Designing an antibody Fv against a DUF4258 domain-containing protein

Target, a DUF4258 domain-containing protein from a Chloroflexota bacterium: MRFRKLSRDRVVQVTTAPEEIISAKGERYFAQSRFREKGKEYLLRALVEKTKDKLIVVTVYPTSKVRKYWRGGPK

Starting Fv, with heavy chain (HC) and light chain (LC) each numbered sequentially: VH: DVQLVESGGGLVQPGGSRKLSCAASGFTFSDYRMHWVRQAPEKGLEWVAYILIYGGRSYYADTVKGRFTISRDNPKNTLFLQMTSLRSEDTAMYYCARDSLSQDGAFTSMDVWGAGTTVTVSS VL: DIQLTQSPASLAVSLGQRVTISCRASESVDFGDLSFLQWYQQKPGQPPKLLIYAASNLHSGVPARFSGSGSGTDFSLNIHPVEEDDIAMYFCQQDLLDPVTFGGGTKLEIK

A model of the two together, with the target as the first chain:
């Protein structure tokens, strides 16, 4: 709903194998990964809720404001 | 009709304990996340705790963490708040509230509230 | 914690007037184009009642004279025209980050 022109593969990757995870509320967290498209770097950010047996993707969006949100966190 | 009815309030001494109940009817209780929210006399709303649909995972405001326990009995359509080590600042009307049912689970929109039950902590 | 500051703390208006209540967050309550900001009405002696979710979506059964707007850190609840039934406290609430927090409330009276 909240993302457009995003590849399904990128959405699956950021939700299952994110570069960074940042706690938000309860079982919700921000999952984010950098990617490049047409020579430009972007950050894909997903709001994810972990349930007992699945992940629910609340919304996903790309941003060019990588430095604003990128923490440089663990690998 | 969708309804939530709190009970178990009353007068209690500082350091005491009290267990609140919230009886739910008119909806499938086990499908909903549930909250406790309190309001001290002549004050605003303060979120206290919520509990997920399954697994018993629960989350608390810092002001009550370690002293209060939220729980649910889904077969009995009942939400609970076990309060211990009560302080005068815990004096409030306690509401139970249903988090809106959403398959996408997007927002904490408390769309159904009970009428509340009053806990007064006084010596 | 995300603090929500409402203004004014109280106001009195004539029937039929427009009311705007402000809610300012200490940090953004947005994620992408979603705003995690709700509005509640609490009439005297009653529990709160959901009016608006996600900044601008009217909850079922809420009259169209209520509307919400804003994004990021700045949000508004608008009531036009104000009716006698609107005498209440109004609260904003965020649920982007733990803990869930409410604004301090705005009391609306009819003069």
């Amino acid at each position: 709903m909240r993302f457009r022109k995003l590849s399904r593969d990128r959405v699956v990757q950021v939700t299952t194998a994110p570069e960074e995870i940042i706690s938000a509320k309860g079982e919700r967290y921000f999952a984010q990964s950098r990617f490049r498209e047409k020579g430009k770097e972007y950050l894909l950010r997903a709001l994810v809720e972990k349930t007992k047996d699945k992940l629910i993707v609340v919304t996903v969006y790309p941003t060019s404001k990588v430095r604003k949100y990128w923490r440089g966190g663990p690998k | 009709d969708v309804q939530l009815v709190e009970s178990g309030g009353g007068l209690v001494q500082p350091g005491g304990s009290r267990k609140l109940s919230c009886a739910a009817s008119g909806f499938t209780f086990s499908d909903y996340r549930m909250h406790w929210v309190r309001q001290a006399p002549e004050k605003g709303l303060e979120w206290v705790a919520y509990i997920l649909i399954y697994g018993g995972r629960s989350y608390y405001a810092d002001t009550v963490k370690g002293r209060f326990t939220i729980s649910r009995d889904n077969p009995k359509n009942t939400l609970f708040l076990q309060m211990t080590s009560l302080r005068s600042e815990d004096t409030a009307m306690y509401y139970c509230a249903r988090d809106s049912l959403s398959q996408d689970g997007a927002f904490t929109s408390m769309d159904v509230w009970g009428a509340g039950t009053t806990v007064t902590v006084s010596s | 914690d995300i603090q929500l500051t409402q203004s004014p703390a109280s106001l009195a208006v004539s029937l039929g007037q427009r009311v705007t209540i402000s809610c300012r967050a200490s940090e953004s309550v947005d994620f992408g184009d979603l705003s995690f900001l709700q509005w509640y009405q609490q009439k005297p002696g009653q529990p709160p009642k959901l009016l608006i979710y996600a900044a601008s979506n009217l909850h079922s059964g809420v009259p169209a004279r209520f509307s919400g707007s804003g994004s990021g850190t700045d949000f508004s609840l608008n009531i036009h025209p104000v009716e006698e039934d609107d005498i209440a406290m109004y609260f904003c609430q965020q649920d982007l980050l733990d803990p869930v927090t409410f604004g301090g409330g705005t009391k609306l009276e009819i003069k």

Every structure and binding effect described here is a computer prediction, not a measurement.

1. Q: What do HC Y59D and LC F31Y do to the starting design? A: Predicted affinity decreases sharply. HC Tyr59 originally rests on target Gly26 and hydrogen-bonds to Glu27, while LC Phe31 nestles among target Phe30, Arg45, Ala46, Leu47, Thr59 and Tyr61. The variant has no reliable pose. An acid near Glu27 or a hydroxyl in that largely nonpolar patch could be responsible.

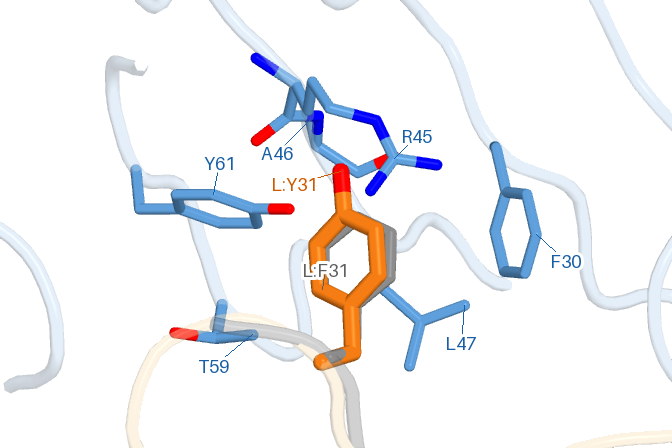
LC F31Y overlaid on the earlier pose, with the old side chain gray, the new one orange and target residues, including Phe30, Leu47 and Tyr61, blue. These views use one predicted model apiece and draw its polar contacts as dashes; the description keeps to bonds found in a majority of the models.

2. Q: How does HC Y59K fare with LC G32D? A: The variant is far less likely to bind, by the model, and cannot be placed confidently. Lysine removes the ring lying on target Gly26, and aspartate adds bulk and charge where glycine grazes target Tyr61. Either might be costly.

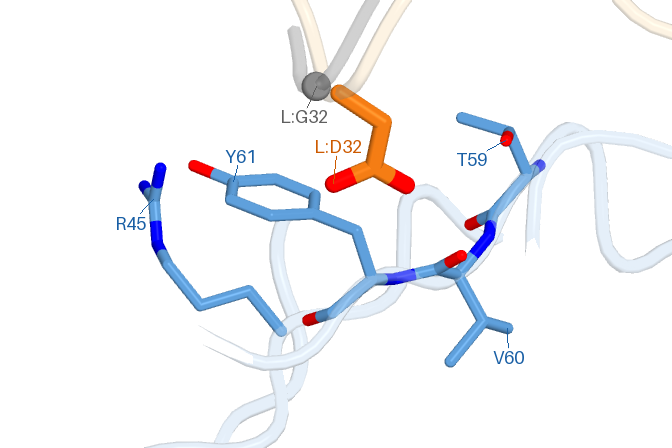
LC G32D overlaid on the earlier pose, with target Arg45, Thr59, Val60 and Tyr61.

3. Q: What follows from two aspartates, HC I53D and Y54D? A: Predicted affinity is about the same, so the starting design stays. HC position 53 makes no lasting contact either way. HC Tyr54 only brushes target Thr51 and Lys52, whereas aspartate forms a salt bridge with Lys52. Losses may offset this: HC Arg33 no longer pairs with target Glu49, and HC Tyr50 leaves target Lys25.

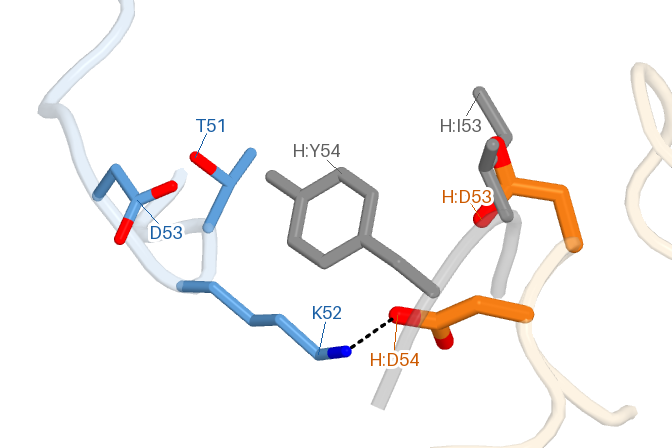
HC Y54D and I53D with target Thr51, Lys52 and Asp53.

4. Q: And if one leucine grows and another shrinks, in LC L34F and L97V? A: This is a poorer predicted binder. LC Leu34 sits against target Thr59, and LC Leu97 against target Ala24 and Phe30. The new pose is uncertain, but phenylalanine may crowd its site, or valine may fall short of its partners.

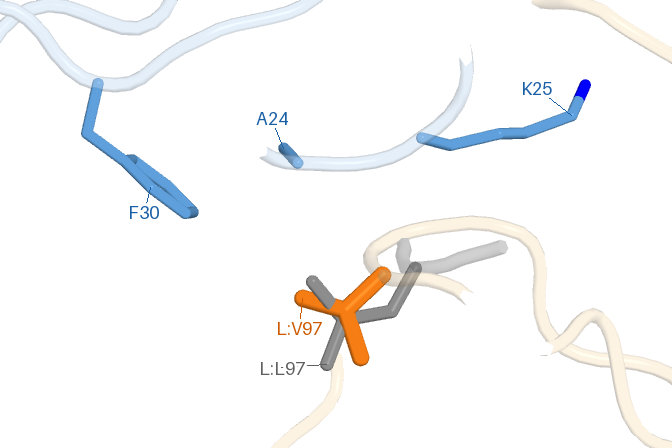
LC L97V with target Ala24, Lys25 and Phe30.

5. Q: What is the effect of LC D33E with L96P? A: The calculation strongly disfavors the pair. LC Asp33 only skims target Arg2, while LC Leu96 leans on target Phe30. No dependable pose emerges; proline may sacrifice that nonpolar contact and distort the loop.

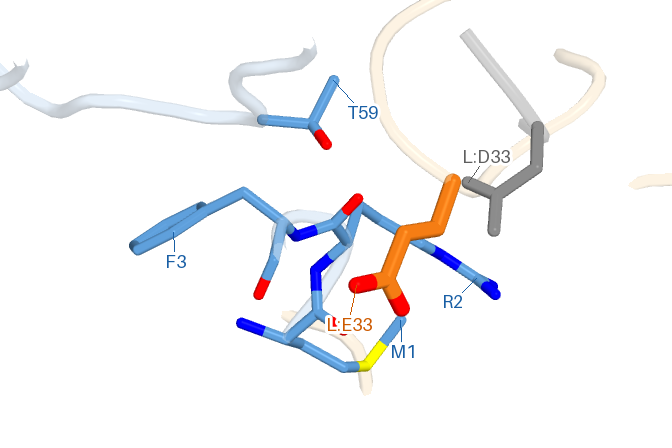
LC D33E overlaid on the earlier pose, with target Met1, Arg2, Phe3 and Thr59.

6. Q: How about the neighbouring replacements LC L96V and L97Y? A: They are predicted to impair binding severely. Both leucines meet target Phe30, so shortening one and enlarging the other plausibly spoils a shared fit, although there is no trustworthy new pose to show it.

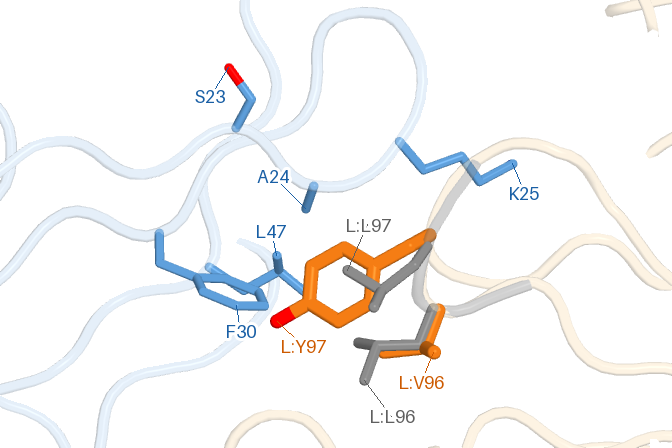
LC L97Y and L96V overlaid on the earlier pose, with target Ala24, Phe30 and Leu47.

7. Q: What happens with HC Y50R and LC D30S? A: Predicted affinity increases greatly, making this the best design so far. Like tyrosine, HC Arg50 lies against target Lys25, and it adds a salt bridge to target Glu27. HC Arg57 gains a hydrogen bond to the backbone of target Lys50, while LC Asp95 loses its packing against target Lys25. LC position 30 has no steady contact before or after, so arginine seems the likelier cause, though the two replacements are not separated.

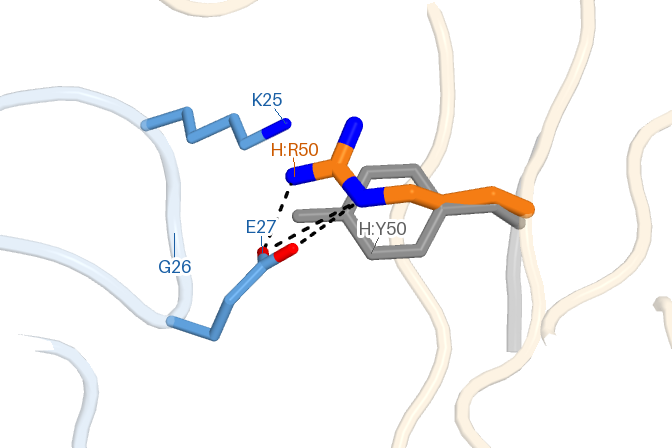
HC Y50R with target Lys25, Gly26 and Glu27.

8. Q: On this new background, what do HC Y59G and LC L34I do? A: They give a much poorer predicted binder. LC Ile34 still meets target Thr59, but HC Gly59 gives up the ring's contacts with target Gly26 and Glu27. The new HC Arg50 salt bridge and HC Arg57 hydrogen bond also vanish, although LC Asp95 regains its packing. The tyrosine may help position its neighbours.

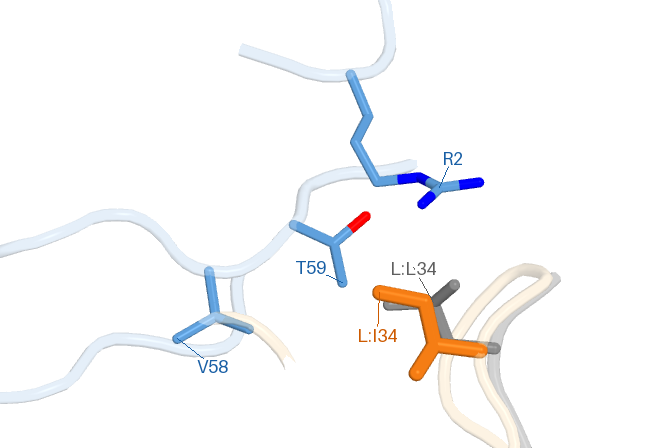
LC L34I with target Arg2, Val58 and Thr59.

9. Q: How does HC Y54D fare alongside LC D95N? A: Binding is much less likely, by the model. In the best design so far, HC Tyr54 hydrogen-bonds to target Glu49 and covers Thr51 and Lys52, while LC Asp95 forms a salt bridge with target Lys25. The variant's pose is unresolved. Since Y54D is tolerated in variant 3, suspicion falls on the lost LC charge, though the backgrounds differ.

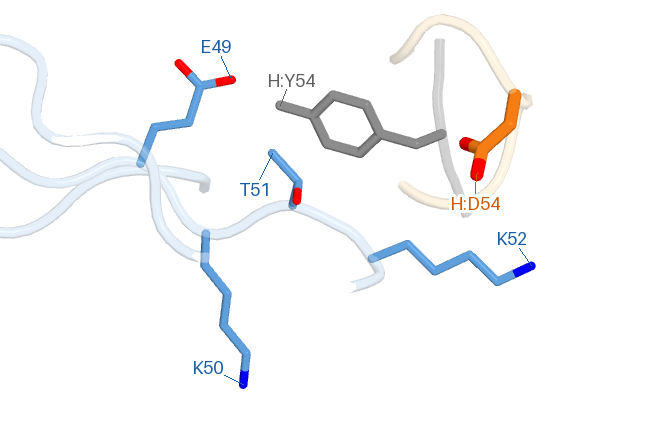
HC Y54D overlaid on the earlier pose, with target Glu49, Lys50, Thr51 and Lys52.

10. Q: What of two aromatic replacements, LC D95Y and L96F? A: Predicted affinity decreases steeply, and the complex cannot be modelled with confidence. Tyrosine cannot reproduce the salt bridge to target Lys25, and phenylalanine may be too large for leucine's place against target Phe30.

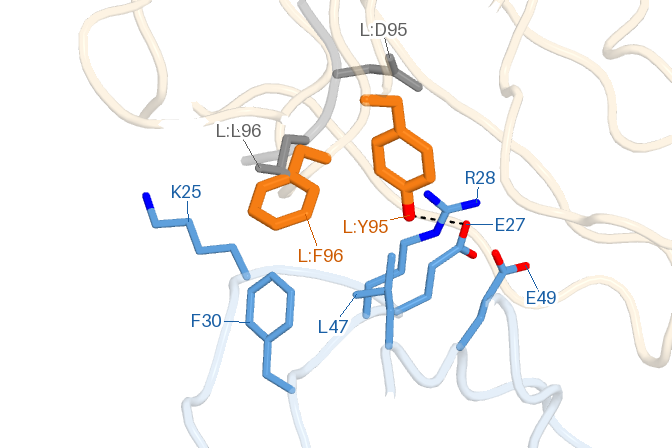
LC L96F and D95Y with target Lys25, Phe30 and Leu47.

11. Q: What comes of LC D33E with L96I? A: This pair is heavily disfavored by the calculation. LC Asp33 now has a salt bridge to target Arg2, and LC Leu96 still touches target Phe30. Both replacements preserve chemical character, hinting that length or branching matters, but without a reliable pose the contacts cannot explain the loss.

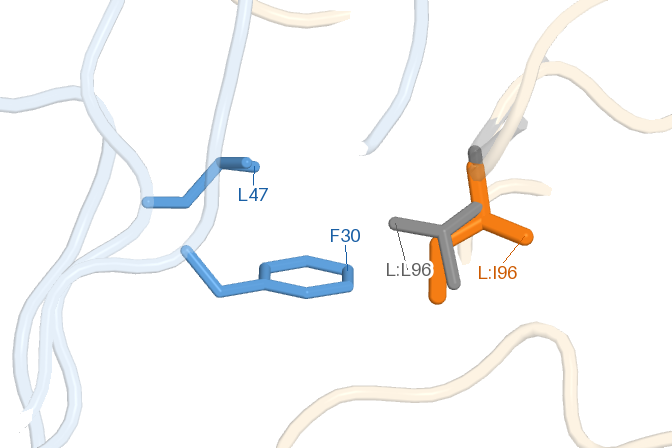
LC L96I overlaid on the earlier pose, with target Phe30 and Leu47.

12. Q: What if HC R50Y is combined with LC V100I? A: The combination is predicted to impair binding. At HC position 50, the salt bridge to target Glu27 becomes a hydrogen bond, and packing against target Lys25 is lost. LC Ile100 reaches that lysine, which valine does not steadily do here, but LC Asp33 parts from target Arg2. The lost charge pairs may outweigh the gain.

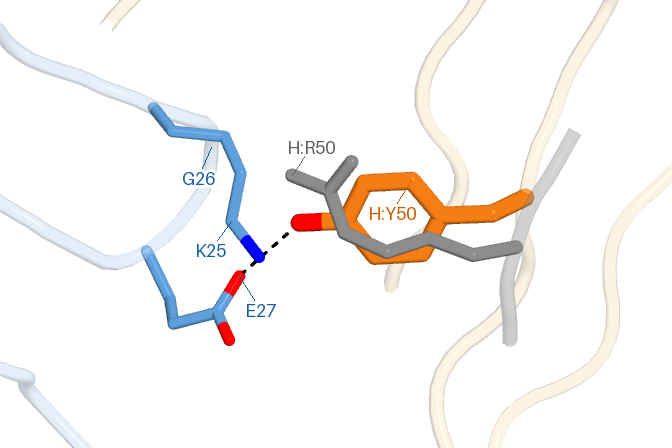
HC R50Y with target Lys25, Gly26 and Glu27.

13. Q: Where do HC Y59F and LC L96R lead? A: To a far poorer predicted binder with no settled pose. Phenylalanine retains the ring that covers target Gly26 and Glu27, whereas arginine brings charge to leucine's nonpolar contact with target Phe30. The latter looks more disruptive, but neither is tested alone.

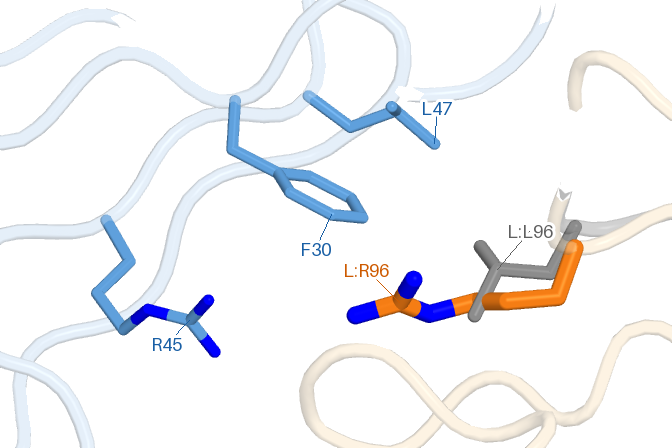
LC L96R overlaid on the earlier pose, with target Phe30, Arg45 and Leu47.

14. Q: How does HC R50Y do with HC I53T? A: Predicted affinity decreases. HC position 53 still lacks a steady contact. HC Tyr50 keeps touching target Lys25 but cannot form the salt bridge to target Glu27. HC Arg57 and Tyr59 gain polar contacts with that glutamate, while HC Leu52 leaves it and LC Asp33 loses target Arg2. Together with variant 12, this suggests that HC Arg50 matters.

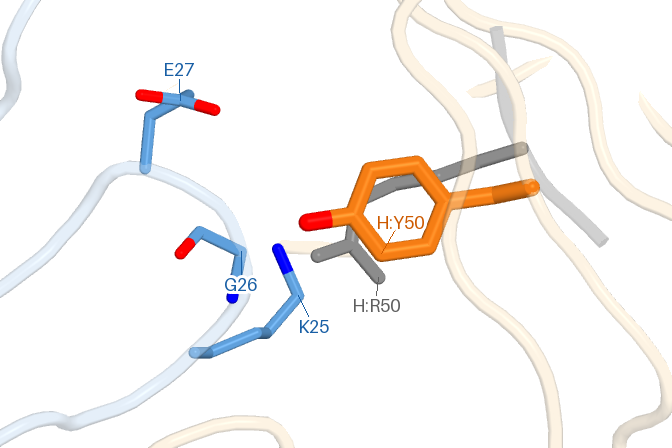
HC R50Y beside target Lys25, Gly26 and Glu27.

15. Q: What do HC G105R and T108Y do in the third heavy-chain binding loop? A: They are predicted to improve binding, and both are carried forward. Where glycine only grazes target Arg28, HC Arg105 makes a backbone hydrogen bond to it. HC Tyr108 trades threonine's hydrogen bond to target Lys25 for one to Glu27, and spreads over Lys25, Glu27 and Arg28. This broader contact may compensate for two lost salt bridges, HC Arg33 to target Glu49 and LC Asp33 to target Arg2.

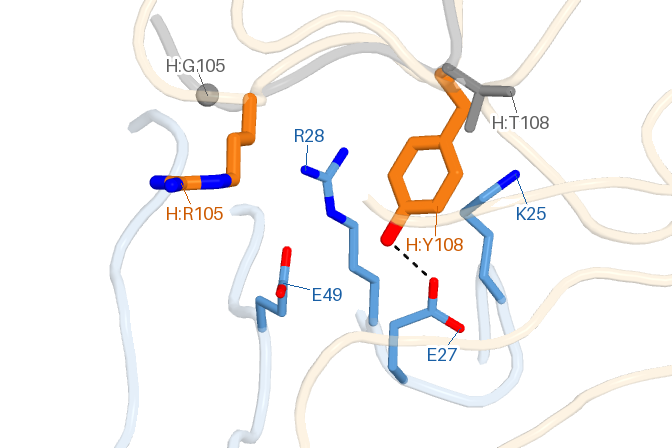
HC T108Y and G105R with target Lys25, Glu27, Arg28 and Glu49.

16. Q: And HC A106K with S109T, in the same loop? A: The calculation favors them, and both are kept. HC Lys106 retains alanine's backbone hydrogen bond to target Arg28 and reaches target Val58, while HC position 109 makes no steady contact. HC Arg33 pairs with target Glu27, exchanging a like-charged neighbour, target Arg28, for Lys25. HC Tyr54 gains packing against target Lys52, though it and HC Arg57 lose hydrogen bonds. Lysine's reach and the new charge pair may explain the gain.

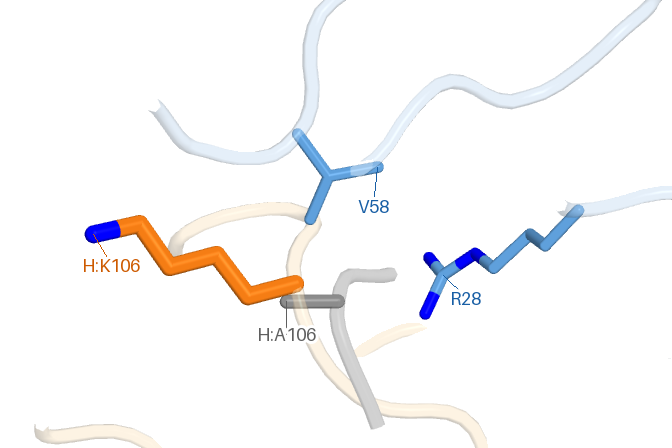
HC A106K with target Arg28 and Val58.

The overall best design, a far better predicted binder than the start, carries HC Y50R, G105R, A106K, T108Y and S109T, plus LC D30S: VH: DVQLVESGGGLVQPGGSRKLSCAASGFTFSDYRMHWVRQAPEKGLEWVARILIYGGRSYYADTVKGRFTISRDNPKNTLFLQMTSLRSEDTAMYYCARDSLSQDRKFYTMDVWGAGTTVTVSS VL: DIQLTQSPASLAVSLGQRVTISCRASESVSFGDLSFLQWYQQKPGQPPKLLIYAASNLHSGVPARFSGSGSGTDFSLNIHPVEEDDIAMYFCQQDLLDPVTFGGGTKLEIK

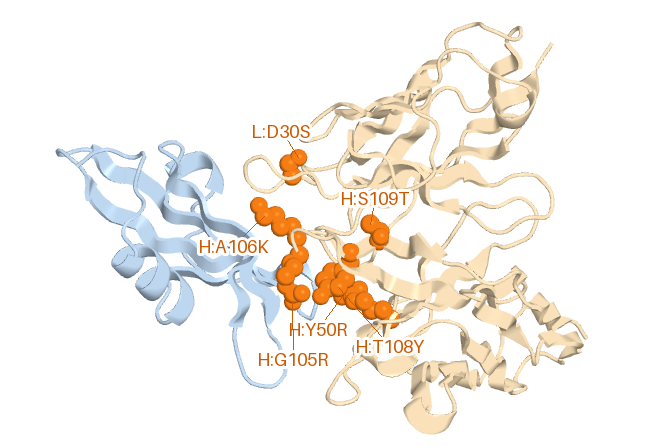
The final complex, with the target pale blue, the binder pale orange and side chains that differ from the start as orange spheres.

The predictions favor a nonpolar light-chain surface over the target's strands: LC Phe31 in the patch around target Phe30, Leu47 and Tyr61, LC Phe36 on target Leu47, LC Leu34 on target Thr59, and LC Leu96 and Leu97 on target Phe30. Beside these, acidic LC Asp95 pairs with target Lys25, and LC Asp98 hydrogen-bonds to the target backbone at Ala24 and Gly26.

On the heavy chain, they favor positive charge near target Glu27, supplied by HC Arg50 and Arg33, with HC Leu52 packed alongside. Tyrosines cover the surroundings: HC Tyr59 on target Gly26, HC Tyr54 on target Thr51 and Lys52, and HC Tyr108, finally, on target Arg28 and Glu49. The long HC Lys106 extends the contact to target Val58.

The calculations argue against replacing HC Tyr59 or LC Leu96, Leu97 or Asp95, and against returning HC Arg50 to tyrosine. Every variant doing so is a poorer predicted binder, although each carries a second replacement, so the blame on any one position remains an inference.